# Nanobody design against a DUF1573 protein

The target is a DUF1573 domain-containing protein from Odoribacter.

Target sequence: MYTLLIDELSSEYPATLETGKGRMNFKKTALDAGKLALNSEYEFNFEFENTGEEPVIITFVSSTCGCAKPEWSKKPILPHEKGVIKVRFHAEKYGNFVRSVFVQSTAQNFVEQLLLRGHVPFNHSNQ

Starting nanobody, numbered sequentially: EVQLVESGGGLVQAGGSLRLSCAASGRVFSIRVMGWFRQAPGKERTFVARIDWDSGITYYADSVKGRFTISRDNAKNTVYLQMNSLKPEDTAIYYCAALIRDSDGEFGLYWGQGTQVTVSS

Here is the predicted structure of the unmutated complex.
Amino acid sequence: MYTLLIDELSSEYPATLETGKGRMNFKKTALDAGKLALNSEYEFNFEFENTGEEPVIITFVSSTCGCAKPEWSKKPILPHEKGVIKVRFHAEKYGNFVRSVFVQSTAQNFVEQLLLRGHVPFNHSNQ
Amino acid sequence: EVQLVESGGGLVQAGGSLRLSCAASGRVFSIRVMGWFRQAPGKERTFVARIDWDSGITYYADSVKGRFTISRDNAKNTVYLQMNSLKPEDTAIYYCAALIRDSDGEFGLYWGQGTQVTVSS
Repeated sequence: MYTLLIDELSSEYPATLETGKGRMNFKKTALDAGKLALNSEYEFNFEFENTGEEPVIITFVSSTCGCAKPEWSKKPILPHEKGVIKVRFHAEKYGNFVRSVFVQSTAQNFVEQLLLRGHVPFNHSNQ
Repeated sequence: EVQLVESGGGLVQAGGSLRLSCAASGRVFSIRVMGWFRQAPGKERTFVARIDWDSGITYYADSVKGRFTISRDNAKNTVYLQMNSLKPEDTAIYYCAALIRDSDGEFGLYWGQGTQVTVSS
């Protein structure tokens, strides 16, 4: 029963964590932030659904730089439930950028790669 | 620079076994995940198996469960795929993949060049 399994998974890591049939399906795996202001903070959301047959737990989310800080729920995402990976981005440098966020989970697929791209225009302080 | 190098492919009769290896080398700080994909002629690359590095938890495609075993050697930064009870349908190029944090602290997804496995009737 999903409810009993979810309670067990949410309260402790069981020795028999389900493998195989969860599936993360992202609405978009790439977001274009467009034009960003230097030294500003932004939040971007990567939305997904568990289109598989078993709960999915996100186990780790890594980023290619400290300027992109991911946040995610530690609770199981049940079949057909939706979830989100939030990325808090601090625009530290001028120019075009592409940042990767890698999502590890109990889903059967390998690691999911999410892309955040955009640019920070050069800002002449006297113009 | 991080590199993944596969080995262990070859020709084998149906019912036989092979063991694939993939070593990560270069600017490796830590490995998060290693695993295997395969691509048959004219088909898309598909997931075979992975191992989450620290926990040792393994995941398998349904088509290989019970026949293939993924394992790792932490000291050698190496993942293995023991393939038993091979079928002609297992014929493919097998690719190693890894999520690795490099020596500069950056995460990246790396791929090997592939190793051919051919299972004859």

All structures and effects on binding here were computed from a model of the interface, not measured.

## 1. F107I and L109V

Following F107I and L109V, the predicted complex was far less stable than the starting one. In the binder's CDR3, Phe107 had rested against target Ser62 and Phe102, and Leu109 against target Phe102 and Phe110. The mutant could not be placed reliably. Smaller side chains may have covered these rings poorly, but the two effects could not be separated.

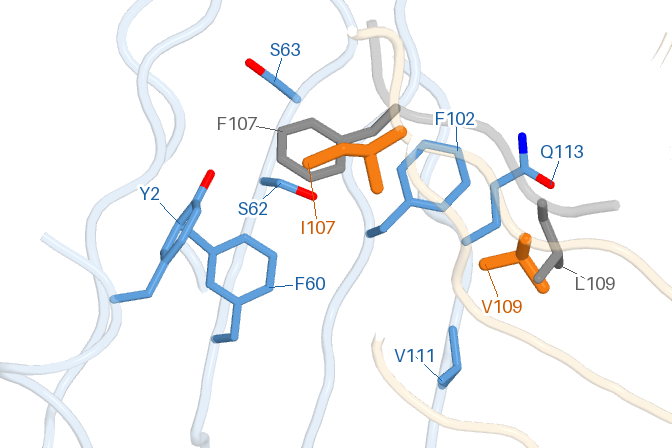
F107I and L109V near target Ser62 and Phe102, with old side chains gray, new ones orange and target residues blue. Throughout, dashed lines are the polar contacts of just the one model drawn; only those that persist from model to model count as bonds in the text.

## 2. Y59K and L109I

The computed binding call for Y59K with L109I was a large loss. The binder's CDR2 residue Tyr59 had lain against target Thr19 and Thr106, and no dependable binding mode emerged for the mutant. Either the new charge or the altered branching at 109 could have been responsible.

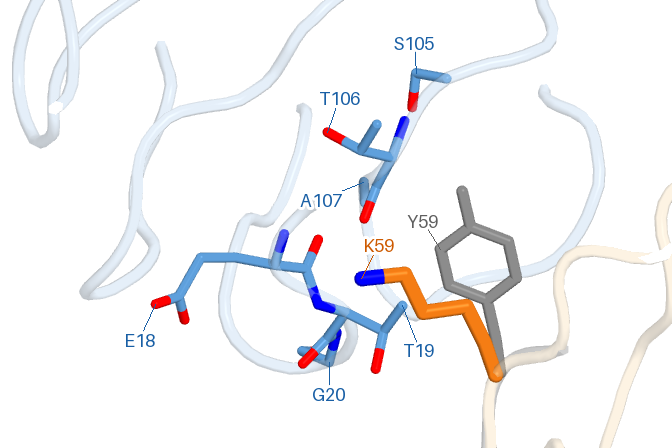
Y59K, overlaid on the earlier pose, near target Thr19 and Thr106.

## 3. T58V

Under T58V, predicted affinity hardly moved. Thr58 in CDR2 had no lasting target contact. In a shifted pose, Val58 touched target Ala15 and formed a backbone hydrogen bond with target Leu17. Extra contacts brought no clear benefit, and the starting design remained the best so far.

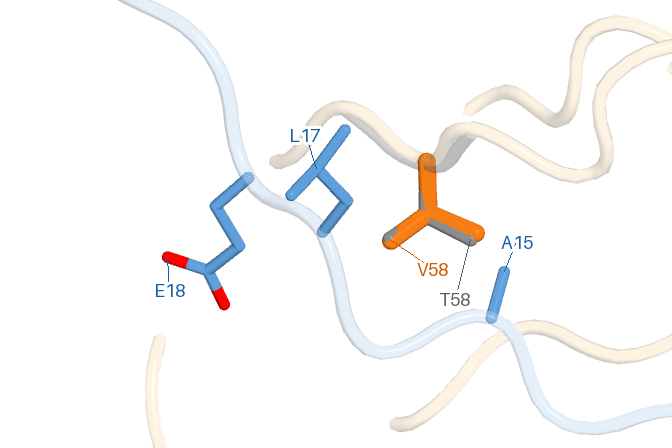
T58V near target Ala15 and Leu17.

## 4. E106K and F107L

The mutant carrying E106K and F107L was predicted to bind far more loosely than the best design so far. Glu106 in CDR3 had only grazed target Thr64, while Phe107 met target Ser62 and Phe102. No reliable pose showed whether the charge reversal or the lost ring mattered more.

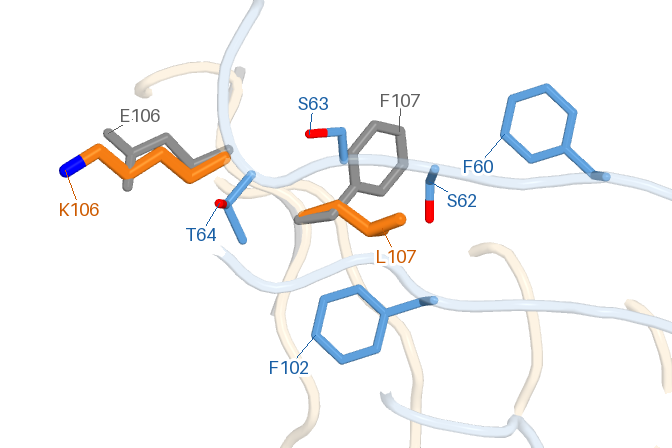
E106K and F107L, overlaid on the earlier pose, near target Ser62, Thr64 and Phe102.

## 5. R101Q

With R101Q, predicted affinity rose above that of the best design so far, and the mutation was kept. Neither arginine nor glutamine at this CDR3 position touched the target consistently, although binder Tyr59 gained contact with target Gly20. Removing the charge may have helped indirectly; the contacts offered little explanation.

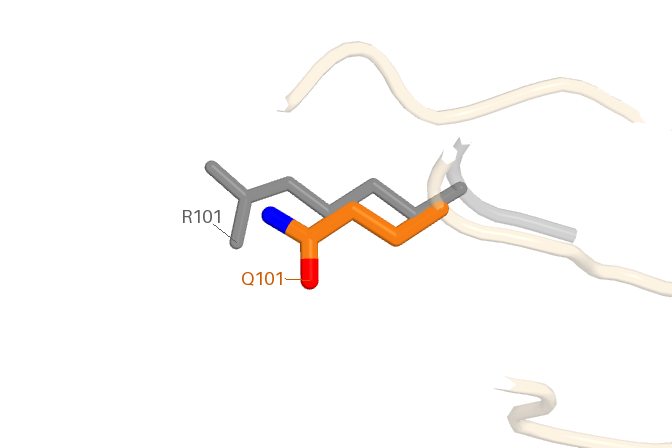
R101Q, with no target residue near enough to be drawn.

## 6. R32F

For R32F, the modelled binding verdict was unfavorable. Arg32 in CDR1 had leaned on target Phe60 and hydrogen-bonded to target Gln104. Phenylalanine preserved the packing but could not supply that bond, the likely cost. Binder Leu99 also lost Gln104, while framework Phe47 gained contact with target Gln108.

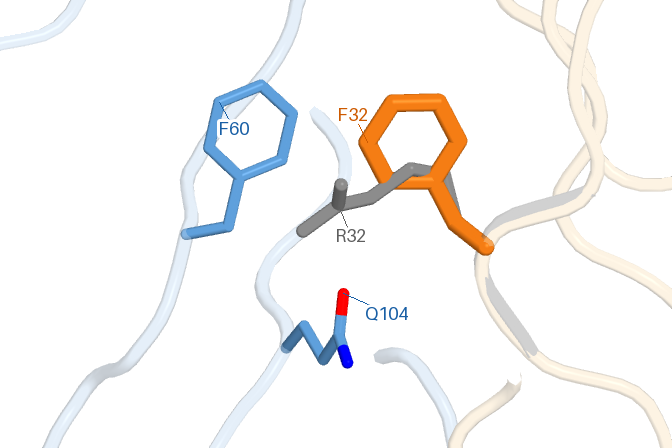
R32F beside target Phe60 and Gln104.

## 7. Y59H

Following Y59H, the predicted complex was less stable. Histidine exchanged the tyrosine's packing against target Thr19, Gly20 and Thr106 for a hydrogen bond to the Thr106 backbone. Binder Arg50 gained a bond to the backbone of target Phe110, but binder Leu109 lost that residue and Leu99 lost target Gln104. The new bonds apparently did not repay the lost packing.

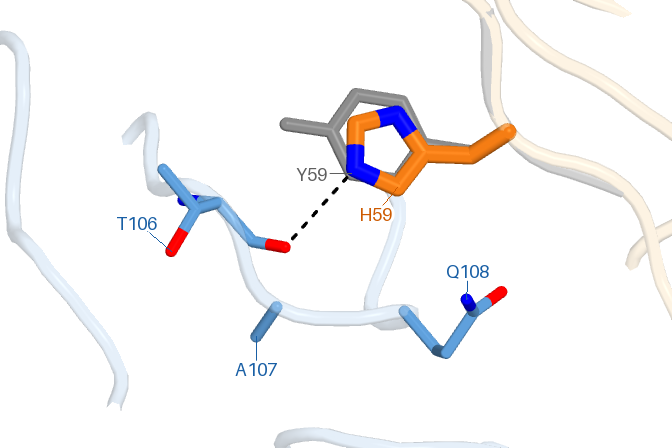
Y59H near target Thr106, Ala107 and Gln108.

## 8. Y59S

The computed call for Y59S was a gain, and it joined R101Q in the best design so far. Serine gave up the tyrosine's packing and only brushed target Thr19 and residues 107–109. In the binder's framework, Asp62 gained a hydrogen bond to target Gln108 and Lys65 a salt bridge with target Glu18, although Leu99 in CDR3 lost target Val111. A small residue may have let the framework settle against these loops in a way that neither ring allowed.

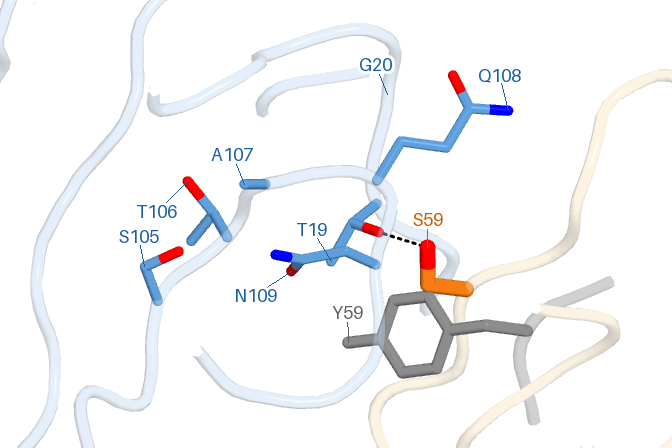
Y59S near target Thr19, Ala107, Gln108 and Asn109.

## 9. M34I and L109V

Under M34I and L109V, predicted affinity moved sharply downward. Residue 34 in CDR1 skimmed target Phe110 before and after. Val109 held target Phe102 but no longer reached Phe110. Binder Phe47 also lost target Asn109 and Phe110, and binder Val33 lost target Val111. Poorer enclosure of Phe110 was a plausible cause, though neither mutation was tested alone.

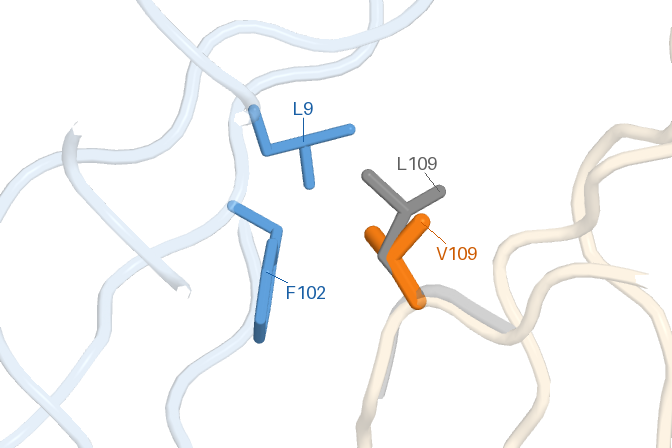
L109V near target Phe102.

## 10. L99R

The L99R mutant was expected to bind far more loosely than the best design so far. Leu99 in CDR3 had nestled against target Phe102 and Gln104, whereas the arginine mutant found no convincing pose. A long, charged side chain was probably hard to bury beside this hydrophobic patch.

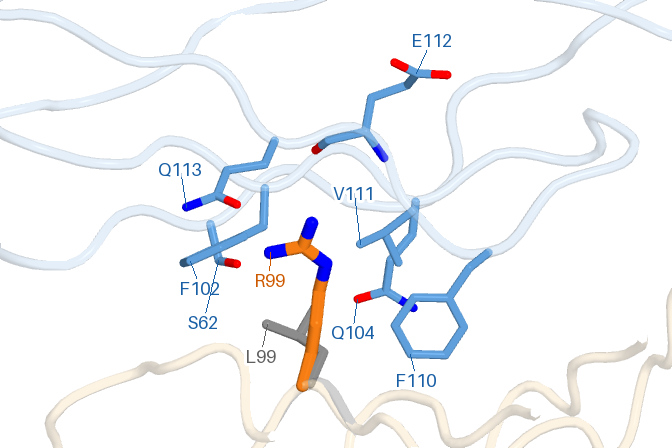
L99R, overlaid on the earlier pose, near target Phe102, Gln104 and Phe110.

## 11. S59A and F107S

With S59A and F107S, predicted affinity climbed above that of the best design so far, and both were carried forward. Ala59 made the same glancing contacts as serine. Phe107 had covered target Phe60, Ser62 and Phe102. Ser107 retained Phe102, hydrogen-bonded to Ser62 and paired backbone to backbone with target Ser63.

Binder Glu106 now lay against target Thr64 and Cys65 and bonded to the Gly66 backbone. A small polar residue may have let CDR3 approach this strand, but the improvement belonged to the pair.

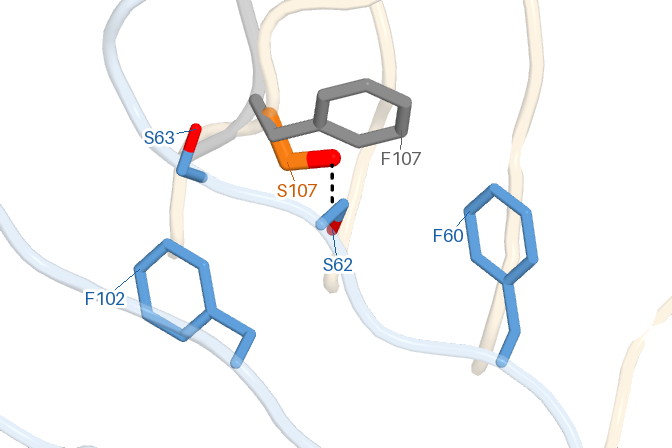
F107S beside target Ser62, Ser63 and Phe102.

## 12. G105N and E106W

For G105N with E106W, the modelled verdict was strongly unfavorable. In CDR3, Asn105 lost the glycine's faint contact with target Ser63. Trp106 lay against target Thr64, Cys65 and Gly66 but lacked the glutamate's hydrogen bond to Gly66. Losing that bond, the glycine's flexibility, or both could have hurt.

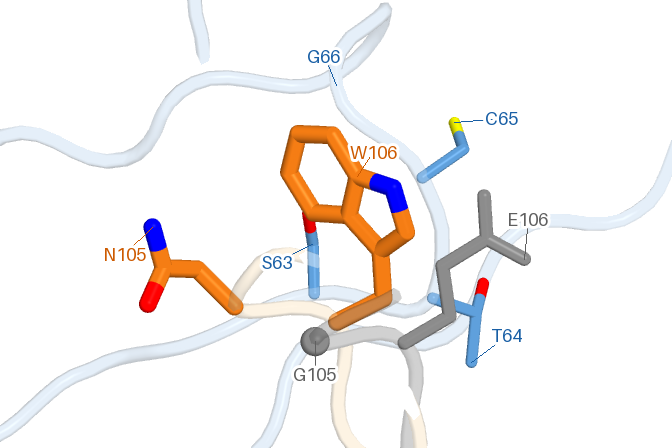
G105N and E106W near target Ser63, Thr64, Cys65 and Gly66.

## 13. R50N

Following R50N, the predicted complex was much less stable. Arg50 in CDR2 had hydrogen-bonded to the backbone of target Ser105, Ala107 and Asn109 while lying against Asn109 and Phe110. Asparagine kept only the Phe110 contact, probably lacking the reach and the array of donors needed to span this loop. A new bond from binder Asp52 to target Gln104 did not compensate.

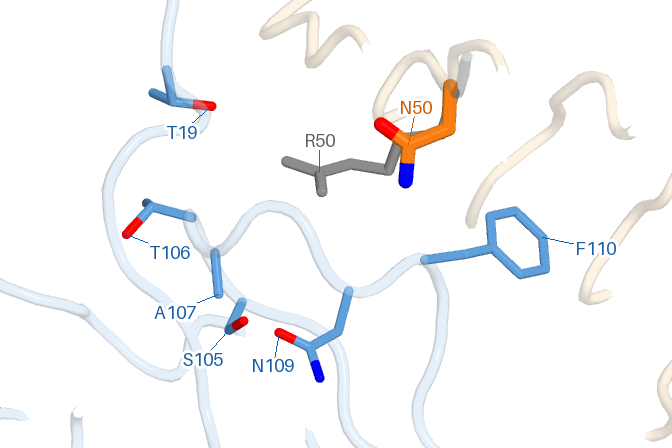
R50N near target Ser105, Ala107, Asn109 and Phe110.

## 14. G35A

The computed call for G35A was a loss. Gly35 in CDR1 had scarcely met target Phe110, whereas alanine pressed against it, and binder Ala59 gained contact with target Thr19. The added methyl group may have intruded on space that the Phe110 ring needed.

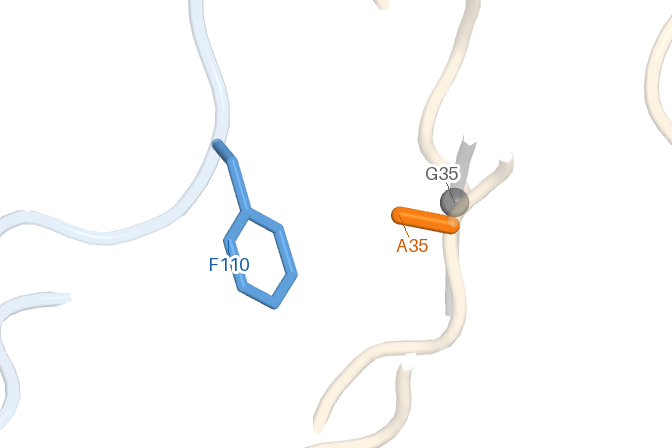
G35A beside target Phe110.

## 15. L109Y

Under L109Y, predicted affinity dropped steeply. Tyrosine kept target Phe102 but exchanged Phe110 for Val111, which binder Leu99 also reached. The pose shifted: binder Phe47 and Arg50 lost packing and a backbone bond, respectively, with target Asn109, and binder Tyr60 lost its bond to target Gln108. Leucine seemed to fit between the target's rings in a way the bulkier tyrosine could not.

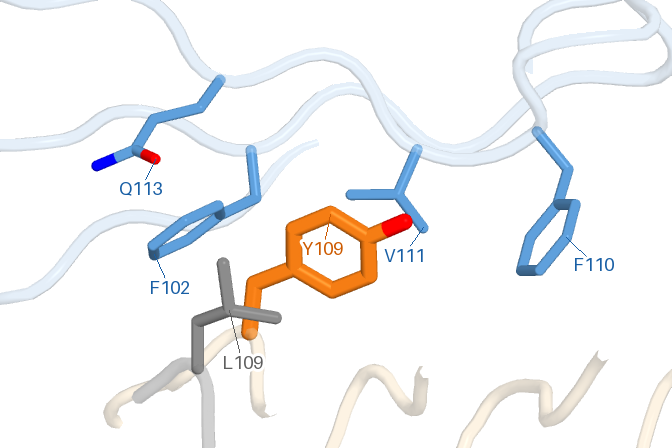
L109Y near target Phe102, Phe110 and Val111.

## 16. G108Y

The G108Y mutant was predicted to bind far more loosely than the best design so far. Gly108 in CDR3 had grazed target Phe102, and tyrosine instead grazed target Thr64. Hydrogen bonds disappeared from binder Arg50 to target Ala107, and from binder Tyr60 and Asp62 to target Gln108. The large ring may have disturbed the seating of the wider interface.

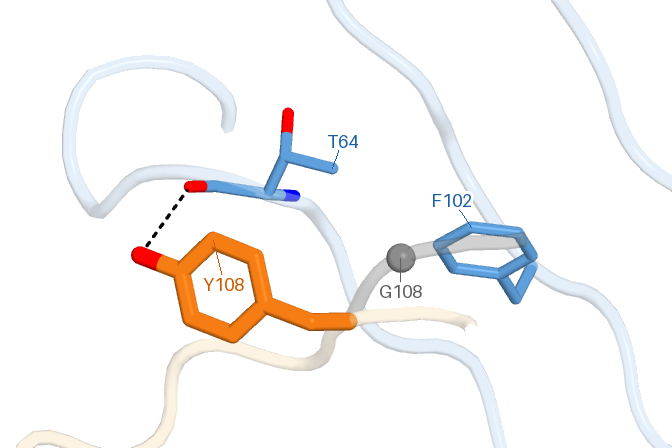
G108Y near target Thr64 and Phe102.

## 17. G108N

With G108N, predicted affinity stayed about level with the best design so far, so glycine was retained. Asparagine lightly touched target Thr64 and Phe102. Binder Ile57 gained packing with target Leu17, and binder Thr58 a backbone bond to it. The trouble with tyrosine had therefore probably been bulk, rather than a strict need for glycine.

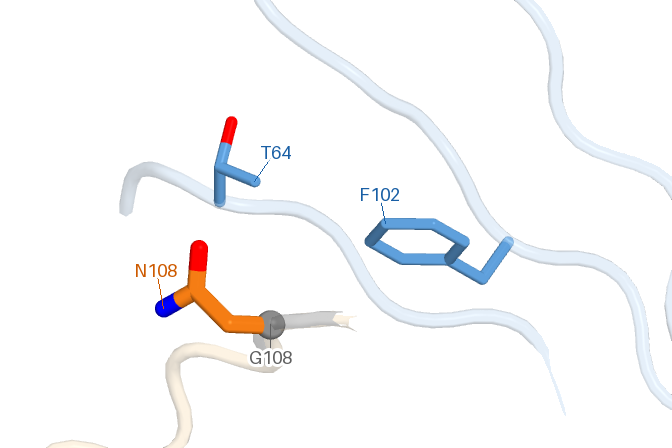
G108N near target Thr64 and Phe102.

## 18. R32Y

For R32Y, the modelled verdict was strongly unfavorable. Like phenylalanine earlier, tyrosine kept target Phe60 but lost the hydrogen bond to target Gln104, despite its hydroxyl. Binder Glu106 also lost its hold on target Thr64, Cys65 and Gly66. Arginine's flexible, polar tip seemed to suit this site better than either ring.

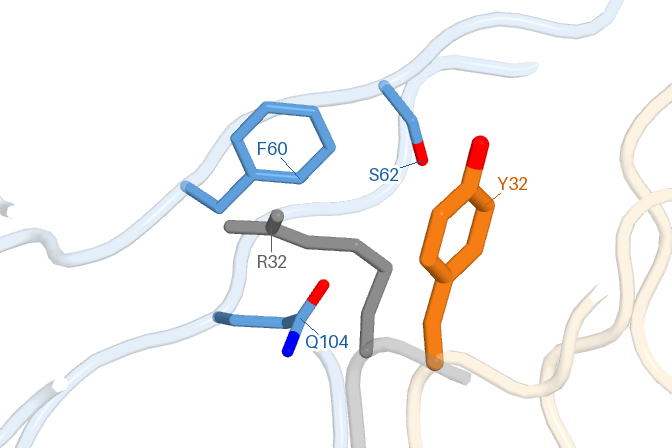
R32Y near target Phe60 and Gln104.

## What this target wants from a binder

The best design overall was mutant 11, carrying Y59A, R101Q and F107S relative to the start. It was predicted to bind far better than the starting nanobody, with a confidently modelled interface.

Final sequence: EVQLVESGGGLVQAGGSLRLSCAASGRVFSIRVMGWFRQAPGKERTFVARIDWDSGITAYADSVKGRFTISRDNAKNTVYLQMNSLKPEDTAIYYCAALIQDSDGESGLYWGQGTQVTVSS

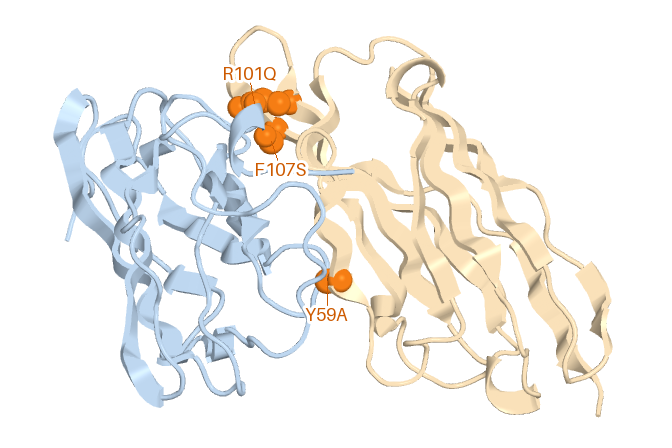
The final complex, with the target pale blue, the binder pale orange and side chains differing from the start as orange spheres.

The predictions favored a close hydrophobic fit around target Phe102 and Phe110. Binder Val33, Phe37, Phe47 and Ala97 surrounded Phe110, with Gly35 apparently leaving it room. Leu99 covered Phe102, and Leu109 bridged both rings.

Around this core, they favored well-placed hydrogen bonds: binder Arg50 to the backbone of the target's 105–109 loop, Arg32 to target Gln104, and Tyr60 and Asp62 to target Gln108. They also preferred a small residue at binder position 59 and glutamine at 101, which finally rested on target Phe60. Ser107 and Glu106 bonded along target residues 62–66, although their individual contributions were not isolated.

The predictions argued against rings at binder positions 32, 108 and 109, arginine at 99, a shorter side chain at 50, and even a methyl group at 35. Every mutant that replaced Leu109 fared far worse, though only tyrosine was tested alone. Overall, the predictions favored preserving this fit and its hydrogen bonds over simply adding contacts.